# Designing a nanobody against carbamate kinase

Target, carbamate kinase: MLEGVAAVIDKDYASSLLARALGADLLLISTAVECAYRNFGRPEQEPLRTITASEGDQLIREGHFAAGSMLPKIRASIEFVRANGGIAIITDPPNITRALRGETGTRIIPD

Starting nanobody (both chains are numbered sequentially): QVQLVESGGGLVQAGDSLRLSCAASGRLDDKYIVAWFRQAPGKEREFVAAIFWKDGSTYYADSVRGRFTISKDNAKNTVNLRMNSLKSEDTAIYYCAAELLTETTVLRRNGLDGYWGQGTQVTVSS

Backbone model:
Amino acid sequence: MLEGVAAVIDKDYASSLLARALGADLLLISTAVECAYRNFGRPEQEPLRTITASEGDQLIREGHFAAGSMLPKIRASIEFVRANGGIAIITDPPNITRALRGETGTRIIPD
Amino acid sequence: QVQLVESGGGLVQAGDSLRLSCAASGRLDDKYIVAWFRQAPGKEREFVAAIFWKDGSTYYADSVRGRFTISKDNAKNTVNLRMNSLKSEDTAIYYCAAELLTETTVLRRNGLDGYWGQGTQVTVSS
């Protein structure tokens, strides 16, 4: 019934992002929050969508991430991206497919 | 545990169509990603297409976009790859793989950390 429509949908931007990520290796981290935030726990908190590995390092140095939770995940993401040249995505379980389509979550990319 | 068996490979002419099927022995639930990979002689294994069991979202390598269609059949517990407009560079062993998504999942261009079938040969002659 919708096989031809599914093929058309597969040409959209989100499908292209995942195909490129799988071609360049992808680390998916599933956590308790939909994305990482800058200034977490402060009034100026805001979501991080896409950051480079260097931006991630800077945010770590500036103390944006909780040491017992998000900080290790950001560090692991940066290490992965630098070692493999791929991307890392951080999101929560209900949003995995949306994050893979670029609709939510935090993406860490190479410099 | 999941066992995967591919079928549908064969020898075809350039421009032809072919349909591969991947039958799973265990029920795939909403946490699985199922993908096709292929490996030509002397080349690295490469990603072809993927489908998420949860919502049926599909993804394709640029080299096959517009020509190949991945789909699933929940009732038959199968994943299919319809390959249209085949080219000689599509000649390869095609593998079906399934991975249960967990808290930390690495998805690689040359494979998944999960269950794999034994492969089915597709040969496209000019």
């Amino acid at each position: 019934m919708l096989e031809g429509v599914a093929a058309v949908i597969d040409k959209d931007y989100a499908s292209s992002l995942l195909a490129r990520a799988l071609g360049a290796d992808l680390l998916l981290i599933s956590t308790a929050v939909e994305c990482a935030y800058r200034n977490f726990g402060r009034p100026e908190q805001e979501p991080l969508r896409t950051i480079t590995a260097s931006e991630g390092d800077q945010l770590i140095r500036e103390g944006h991430f909780a040491a017992g939770s998000m900080l290790p995940k950001i560090r692991a993401s940066i290490e992965f991206v630098r070692a493999n040249g791929g991307i890392a995505i951080i999101t929560d379980p209900p949003n995995i497919t949306r994050a893979l389509r670029g609709e939510t979550g935090t993406r860490i990319i190479p410099d | 545990q999941v066992q995967l068996v591919e079928s549908g490979g064969g020898l075809v002419q350039a421009g032809d169509s072919l349909r591969l099927s991947c039958a799973a022995s265990g029920r795939l639930d909403d946490k699985y990603i199922v993908a096709w990979f292929r490996q030509a002689p002397g080349k690295e294994r490469e990603f072809v297409a993927a489908i998420f069991w949860k919502d049926g979202s599909t993804y394709y390598a640029d080299s096959v976009r517009g020509r190949f269609t991945i789909s699933k059949d929940n009732a038959k517990n199968t994943v299919n790859l319809r390959m249209n407009s085949l080219k000689s560079e599509d000649t390869a062993i095609y593998y079906c793989a399934a991975e249960l998504l967990t808290e930390t999942t690495v998805l690689r261009r040359n494979g998944l950390d999960g269950y794999w079938g034994q492969g089915t040969q597709v040969t496209v002659s000019s």

Every structure and every effect on binding described here is a computational prediction, not a measurement.

## Round 1: S57A, V106I

The binder receives S57A in CDR2 and V106I in CDR3. The starting design, our initial baseline, has no reliable pose, so neither old residue has contacts to assign.

The predicted result is a large improvement on the baseline. A57 only grazes target T97 and R101, while I106 packs against target F80. Isoleucine's extra carbon plausibly helps it reach that aromatic ring, though the two substitutions are not tested separately. This variant becomes the baseline.

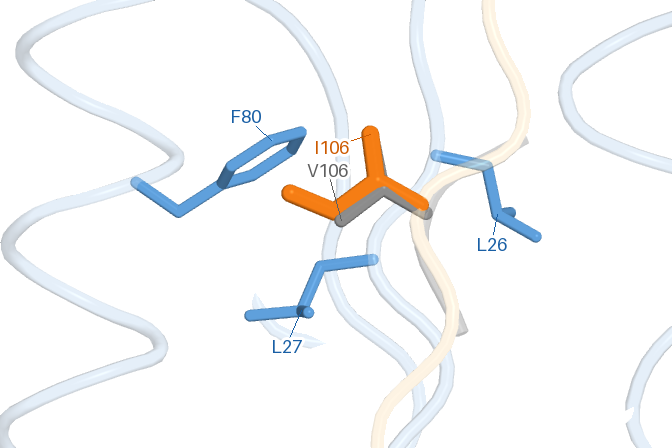
V106I beside target L26, L27 and F80, with the old side chain in gray, the new one in orange and target residues in blue. Only one of the repeated predictions is pictured each time, with dashes for its possible hydrogen bonds; only those that persist from model to model count as bonds in the text.

## Round 2: F52L, R109Y

Binder F52, in CDR2, rests against target T97 and L100. Binder R109, in CDR3, lies against target G23 and A24 and makes both a backbone hydrogen bond and a salt bridge with D25.

For the F52L/R109Y variant, we'd expect binding to be much weaker than the baseline's. No dependable pose emerges. Leucine offers less hydrophobic surface than phenylalanine and tyrosine lacks arginine's charge, so either could be responsible. The baseline stays.

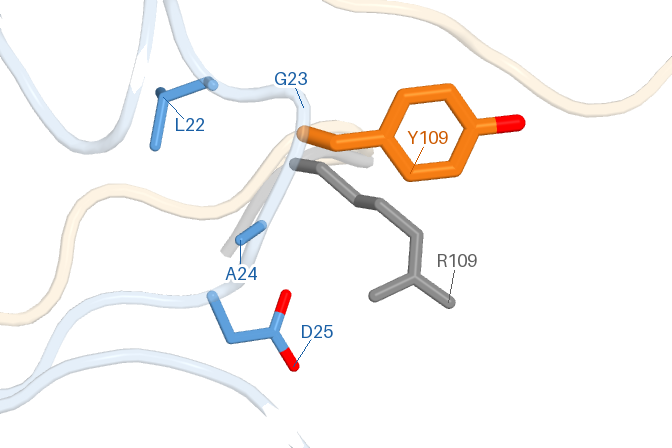
R109Y overlaid on the baseline's pose, with target L22, G23, A24 and D25.

## Round 3: A57S, L107F

A57S restores the original serine at a position that just brushes target T97 and R101. Binder L107, in CDR3, packs against target L26 and shares a backbone hydrogen bond with it.

The A57S/L107F change is predicted to help binding. S57 is as peripheral as the alanine was. F107 keeps the backbone bond and spreads across target L18, L22, L26 and L28, although binder D62 loses its salt bridge to target R20. The likely source of the gain is the larger ring covering a leucine patch between helix and strand. Both substitutions enter the baseline.

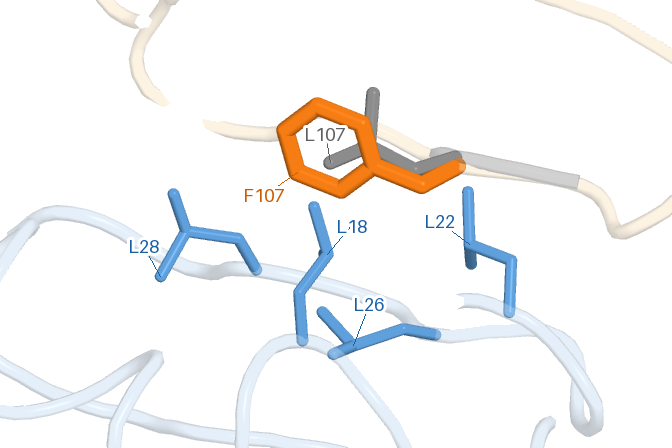
L107F among target L18, L22, L26 and L28.

## Round 4: F107I, R108L, R109S

Three consecutive CDR3 residues change. Binder F107 covers the target's leucine patch, while R108 and R109 each form a salt bridge with target D25.

Binding to the target is modelled for this variant, and the result is a large loss relative to the baseline. The binder has no well-defined placement. Shrinking the hydrophobic anchor while removing both positive charges probably leaves this stretch little to hold. Nothing is carried forward.

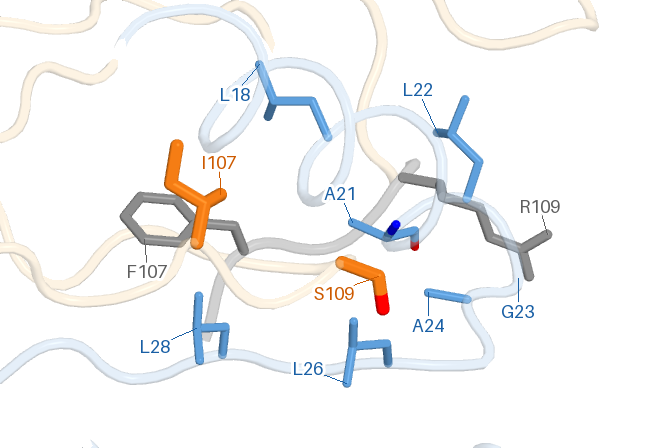
F107I and R109S with target L18, A21, L22, G23, A24, L26 and L28.

## Round 5: S57G, Y59L, I106F

In CDR2, binder S57 lightly touches target T97 and R101, and Y59 packs against target L17, L18 and R101. In CDR3, I106 sits against target F80.

With these substitutions, the predicted complex seems far more loosely bound. The pose shifts: G57 remains marginal, L59 meets target L18 and L100, and F106 meets D25 and F80. New contacts form elsewhere, including binder F52 with target I96, but binder D55, F107 and R108 lose their packing on T97, L18 and D25, respectively. A smaller side chain at 59 and a bulkier one at 106 may unsettle the fit. The baseline is unchanged.

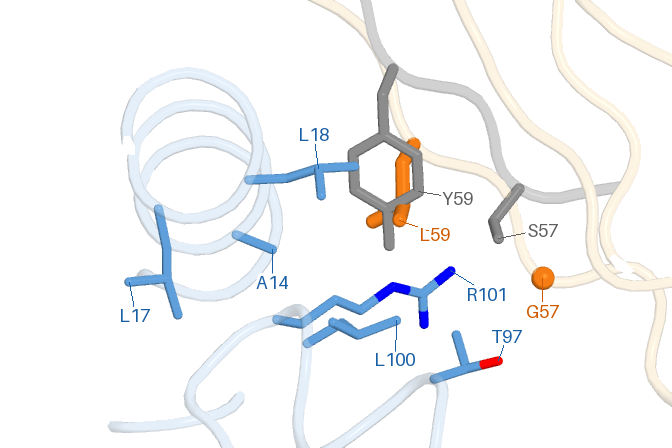
Y59L and S57G with target A14, L17, L18, T97, L100 and R101.

## Round 6: E103Y, T105I

Binder E103 and T105, in CDR3, make backbone-to-backbone hydrogen bonds with target S30 and L28, respectively, running alongside a target strand.

The interaction made by the E103Y/T105I variant is predicted to lose much of the baseline's strength. No trustworthy pose is found. Both new residues can in principle make the same backbone bonds, so the old contacts do not explain the result; larger, less polar side chains may fit poorly here. Neither is kept.

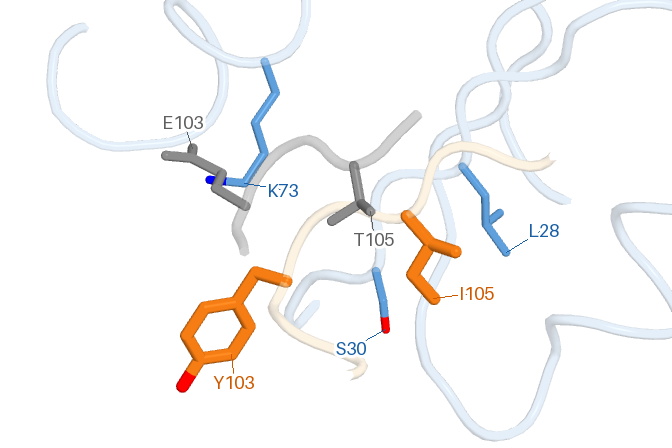
T105I and E103Y near target L28, S30 and K73.

## Round 7: Y59M, E103H, R108W

Binder Y59 lies against target L17, L18 and R101, E103 pairs with the backbone of target S30, and R108 forms a salt bridge with target D25.

The computed outcome is a large regression from the baseline. H103 preserves the backbone bond, but M59 makes no persistent contact, and W108 packs on target A19 instead of pairing with D25. Losing the tyrosine's packing and the arginine's charge probably outweighs what tryptophan adds. The baseline stands.

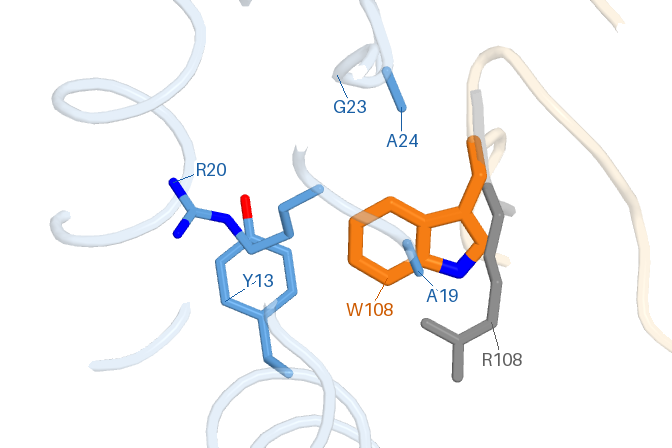
R108W near target Y13, A19, R20, G23 and A24, with the baseline binder overlaid on the variant's pose.

## Round 8: D55G, R108K

Binder D55, in CDR2, packs against target T97 and hydrogen-bonds to it. R108 packs and pairs with target D25.

For the D55G/R108K variant, we'd expect far weaker binding than the baseline's. Its pose is unresolved. Glycine removes the hydrogen-bonding side chain, and lysine keeps the charge without arginine's flat guanidinium group. Either difference could matter, and both substitutions are dropped.

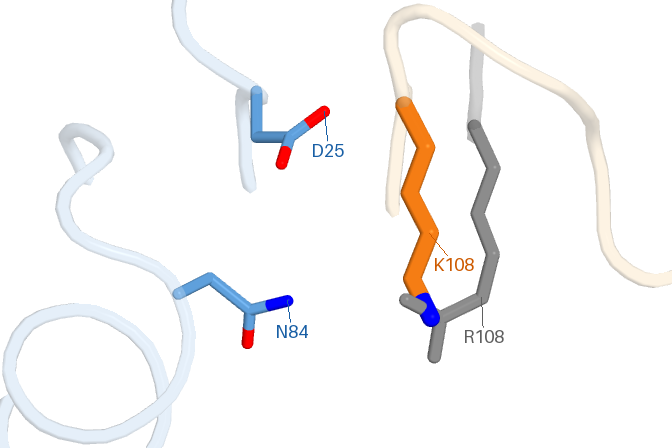
R108K beside target D25 and N84.

## Round 9: L101G, R109V

Binder L101, in CDR3, has only glancing contact with target L28 and I96. R109 engages the target loop from G23 to D25.

The L101G/R109V change is predicted to hurt binding severely. The variant settles into no reliable pose. Valine is much shorter than arginine and uncharged, and glycine may make CDR3 too flexible. We keep the baseline.

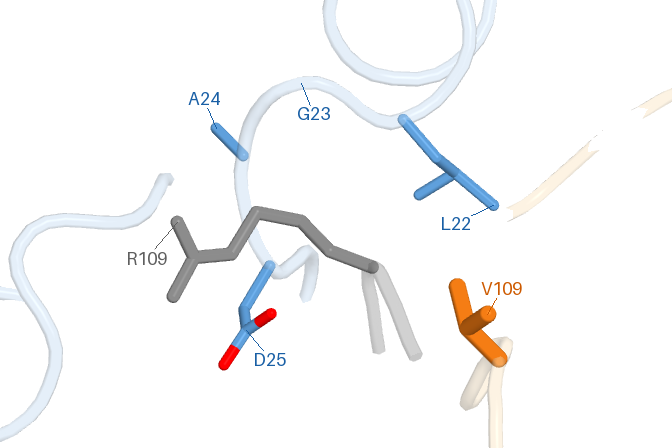
R109V overlaid on the baseline's pose, with target L22, G23, A24 and D25.

## Round 10: Y59L, F107Y

Binder Y59 contacts target L17, L18 and R101. F107 occupies the patch of target L18, L22, L26 and L28.

When binding is computed for this variant, the result is a loss relative to the baseline. L59 touches only R101. Y107 keeps its backbone bond and most of the patch but trades L22 for S15. The pose moves, bringing binder F37 against target L17 and R20 while breaking the hydrogen bonds from binder D55 to target T97 and binder E103 to target S30. The added hydroxyl may suit the leucines poorly, but Y59L could also drive the shift. Neither is retained.

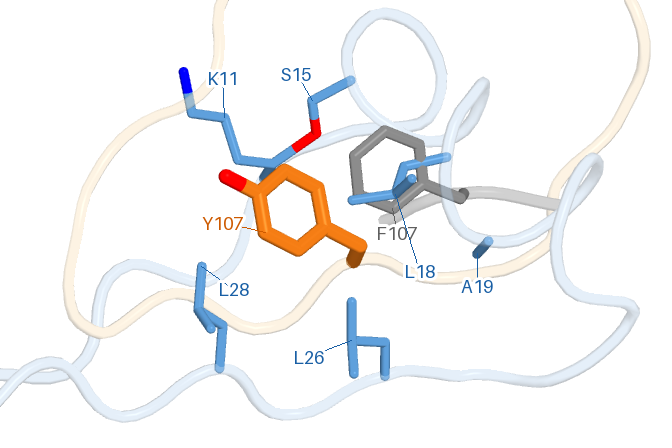
F107Y with target K11, S15, L18, A19, L26 and L28, with the baseline binder overlaid on the variant's pose.

## Round 11: S57T, T104F, T105N

Binder S57 skims target T97 and R101, T104 in CDR3 skims target L27 and L28, and T105 pairs with the backbone of L28.

With these substitutions, the modelled complex seems more loosely bound. T57 packs on target T97, F104 packs on I29, and N105 keeps the backbone bond. Binder Y59 moves from target L17 toward T97 and L100, while binder F47 and F107 lose target A21 and L18, respectively. The new packing may come at the expense of the grip on the helix around L18. The baseline carries on.

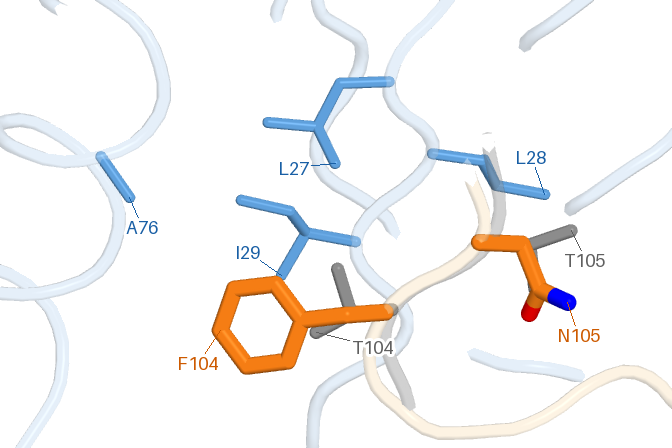
T105N and T104F with target L27, L28, I29 and A76.

## Round 12: T102D, F107S

Binder T102, in CDR3, makes slight contact with target S30. F107 covers the leucine patch.

The interaction made by the T102D/F107S variant is expected to lose considerable strength against the baseline. No clear pose remains. A small polar serine cannot cover the leucines, which is the likelier cause, though the new charge at 102 may contribute. Both are discarded.

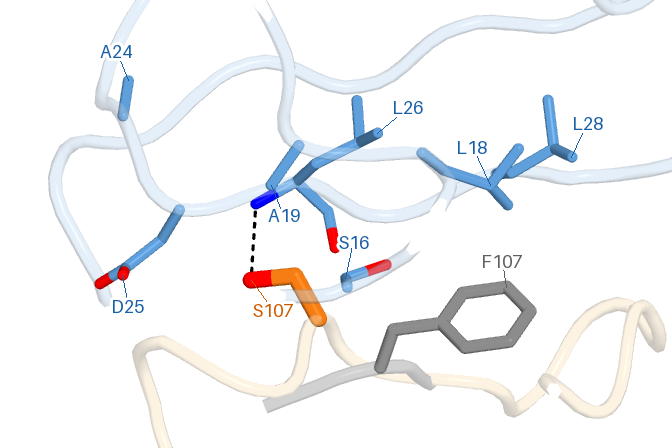
F107S with target S16, L18, A19, A24, D25, L26 and L28.

## Round 13: D55E, E103Y

Binder D55 hydrogen-bonds to target T97, and E103 pairs with the backbone of target S30.

The prediction is a steep regression from the baseline, with no credible pose. Glutamate preserves the charge at 55, but its extra length may misplace the hydrogen bond. E103Y also appears in the unposed variant of round 6, so it is an equally plausible cause. The baseline holds.

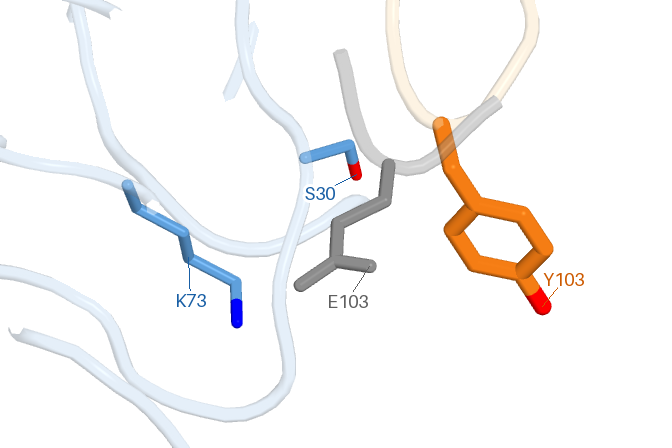
E103Y near target S30 and K73.

## Round 14: L101N, F107M, R108K

Binder L101 grazes target L28 and I96, F107 packs into the leucine patch, and R108 pairs with target D25.

For this variant, we'd expect binding to be much weaker than the baseline's. Its placement is uncertain. Asparagine brings polarity near hydrophobic residues, methionine lacks a rigid ring, and lysine alters the salt-bridge geometry. Their effects cannot be separated, and none is adopted.

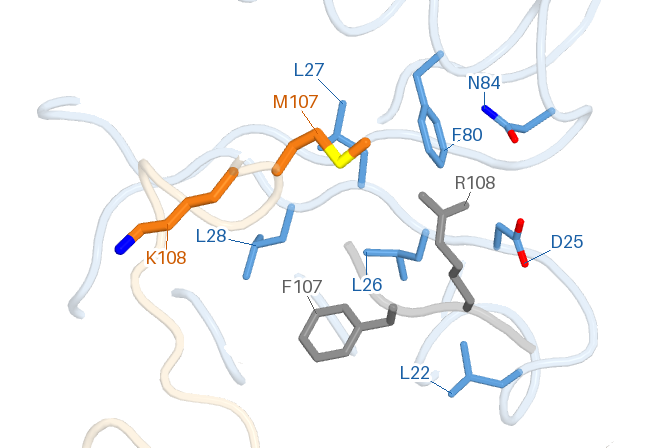
F107M and R108K overlaid on the baseline's pose, with target L22, D25, L26, L27, L28, F80 and N84.

## Round 15: D55S, T105H, R109K

Binder D55 bonds to target T97, T105 to the backbone of target L28, and R109 to target D25.

The combined change is predicted to hurt binding greatly, and no convincing pose appears. Every variant replacing D55 or R109 has lost its pose, even with the charge conserved. Side-chain shape may therefore matter at both, although other substitutions always accompany these. The baseline remains.

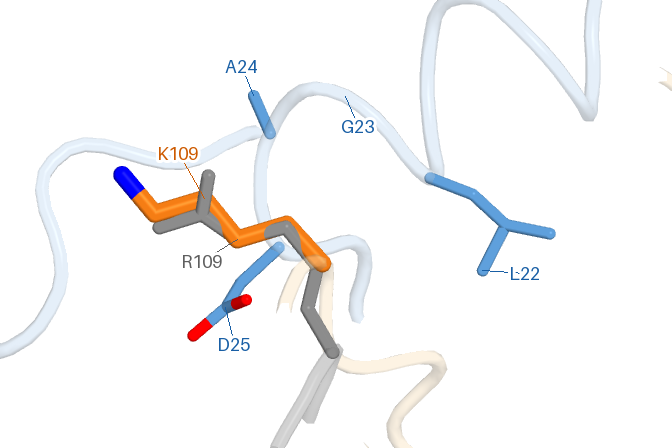
R109K with target L22, G23, A24 and D25.

## Round 16: L100I, T102S, L112F

All three substitutions lie in CDR3. Binder L100 and L112 have no lasting contact with the target, and T102 just reaches target S30.

Binding is modelled for this variant, and the result is a gain over the baseline. I100 and F112 still make no lasting contact, and S102 remains marginal. Elsewhere, binder F52 gains packing on target I96, while R109 loses its salt bridge with target D25. These contacts do not readily explain the gain; the substitutions may help shape the loop from within. All three are carried forward.

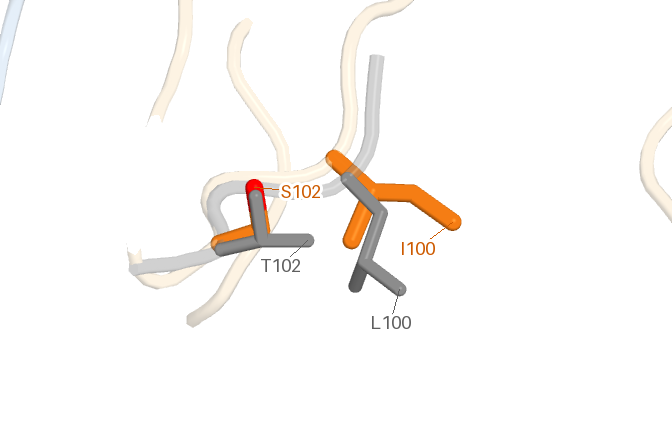
T102S and L100I, with no target residue close enough to be drawn.

## The resulting design

The round 16 variant is the best overall, with a confident pose and far stronger predicted binding than the start. It carries L100I, T102S, V106I, L107F and L112F.

Final sequence: QVQLVESGGGLVQAGDSLRLSCAASGRLDDKYIVAWFRQAPGKEREFVAAIFWKDGSTYYADSVRGRFTISKDNAKNTVNLRMNSLKSEDTAIYYCAAEILSETTIFRRNGFDGYWGQGTQVTVSS

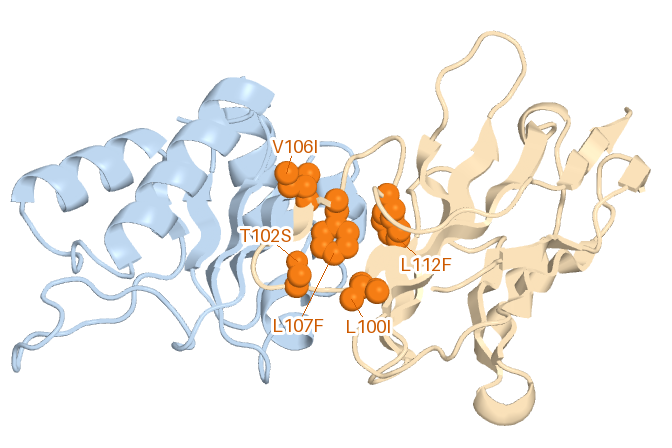
The whole final complex, with the target in pale blue, the binder in pale orange and side chains that differ from the start as orange spheres.

## What this target wants from a binder

The predictions favor a CDR3 that runs along the target strand, with binder E103, T105 and F107 pairing through their backbones with target S30, L28 and L26. Hydrophobic side chains support this pairing: phenylalanine at 107 on target L26 and L28, isoleucine at 106 on F80, and leucine at 101 on I96. Arginine is favored at 108 and 109, against the target's L22–D25 stretch. Neither keeps a salt bridge in the final model, so packing and the backbone bond from R109 to D25 may matter as much as charge.

In CDR2, the predictions favor aromatic F52 on target I96, T97 and L100, aromatic Y59 on L18, and a short acidic D55 that hydrogen-bonds to T97 and pairs with R101. From the framework, F47 packs on target L22, and D62 again forms a salt bridge with R20.

Variants fare worse in the predictions when they put smaller or more polar residues at 107, remove the ring at 52 or 59, replace D55 or either arginine, or add bulk at 103–106. Because substitutions always come in groups, these are patterns rather than isolated effects. The gains come from modest changes, mostly hydrophobic, that leave the strand-pairing stretch of CDR3 able to lie along the target.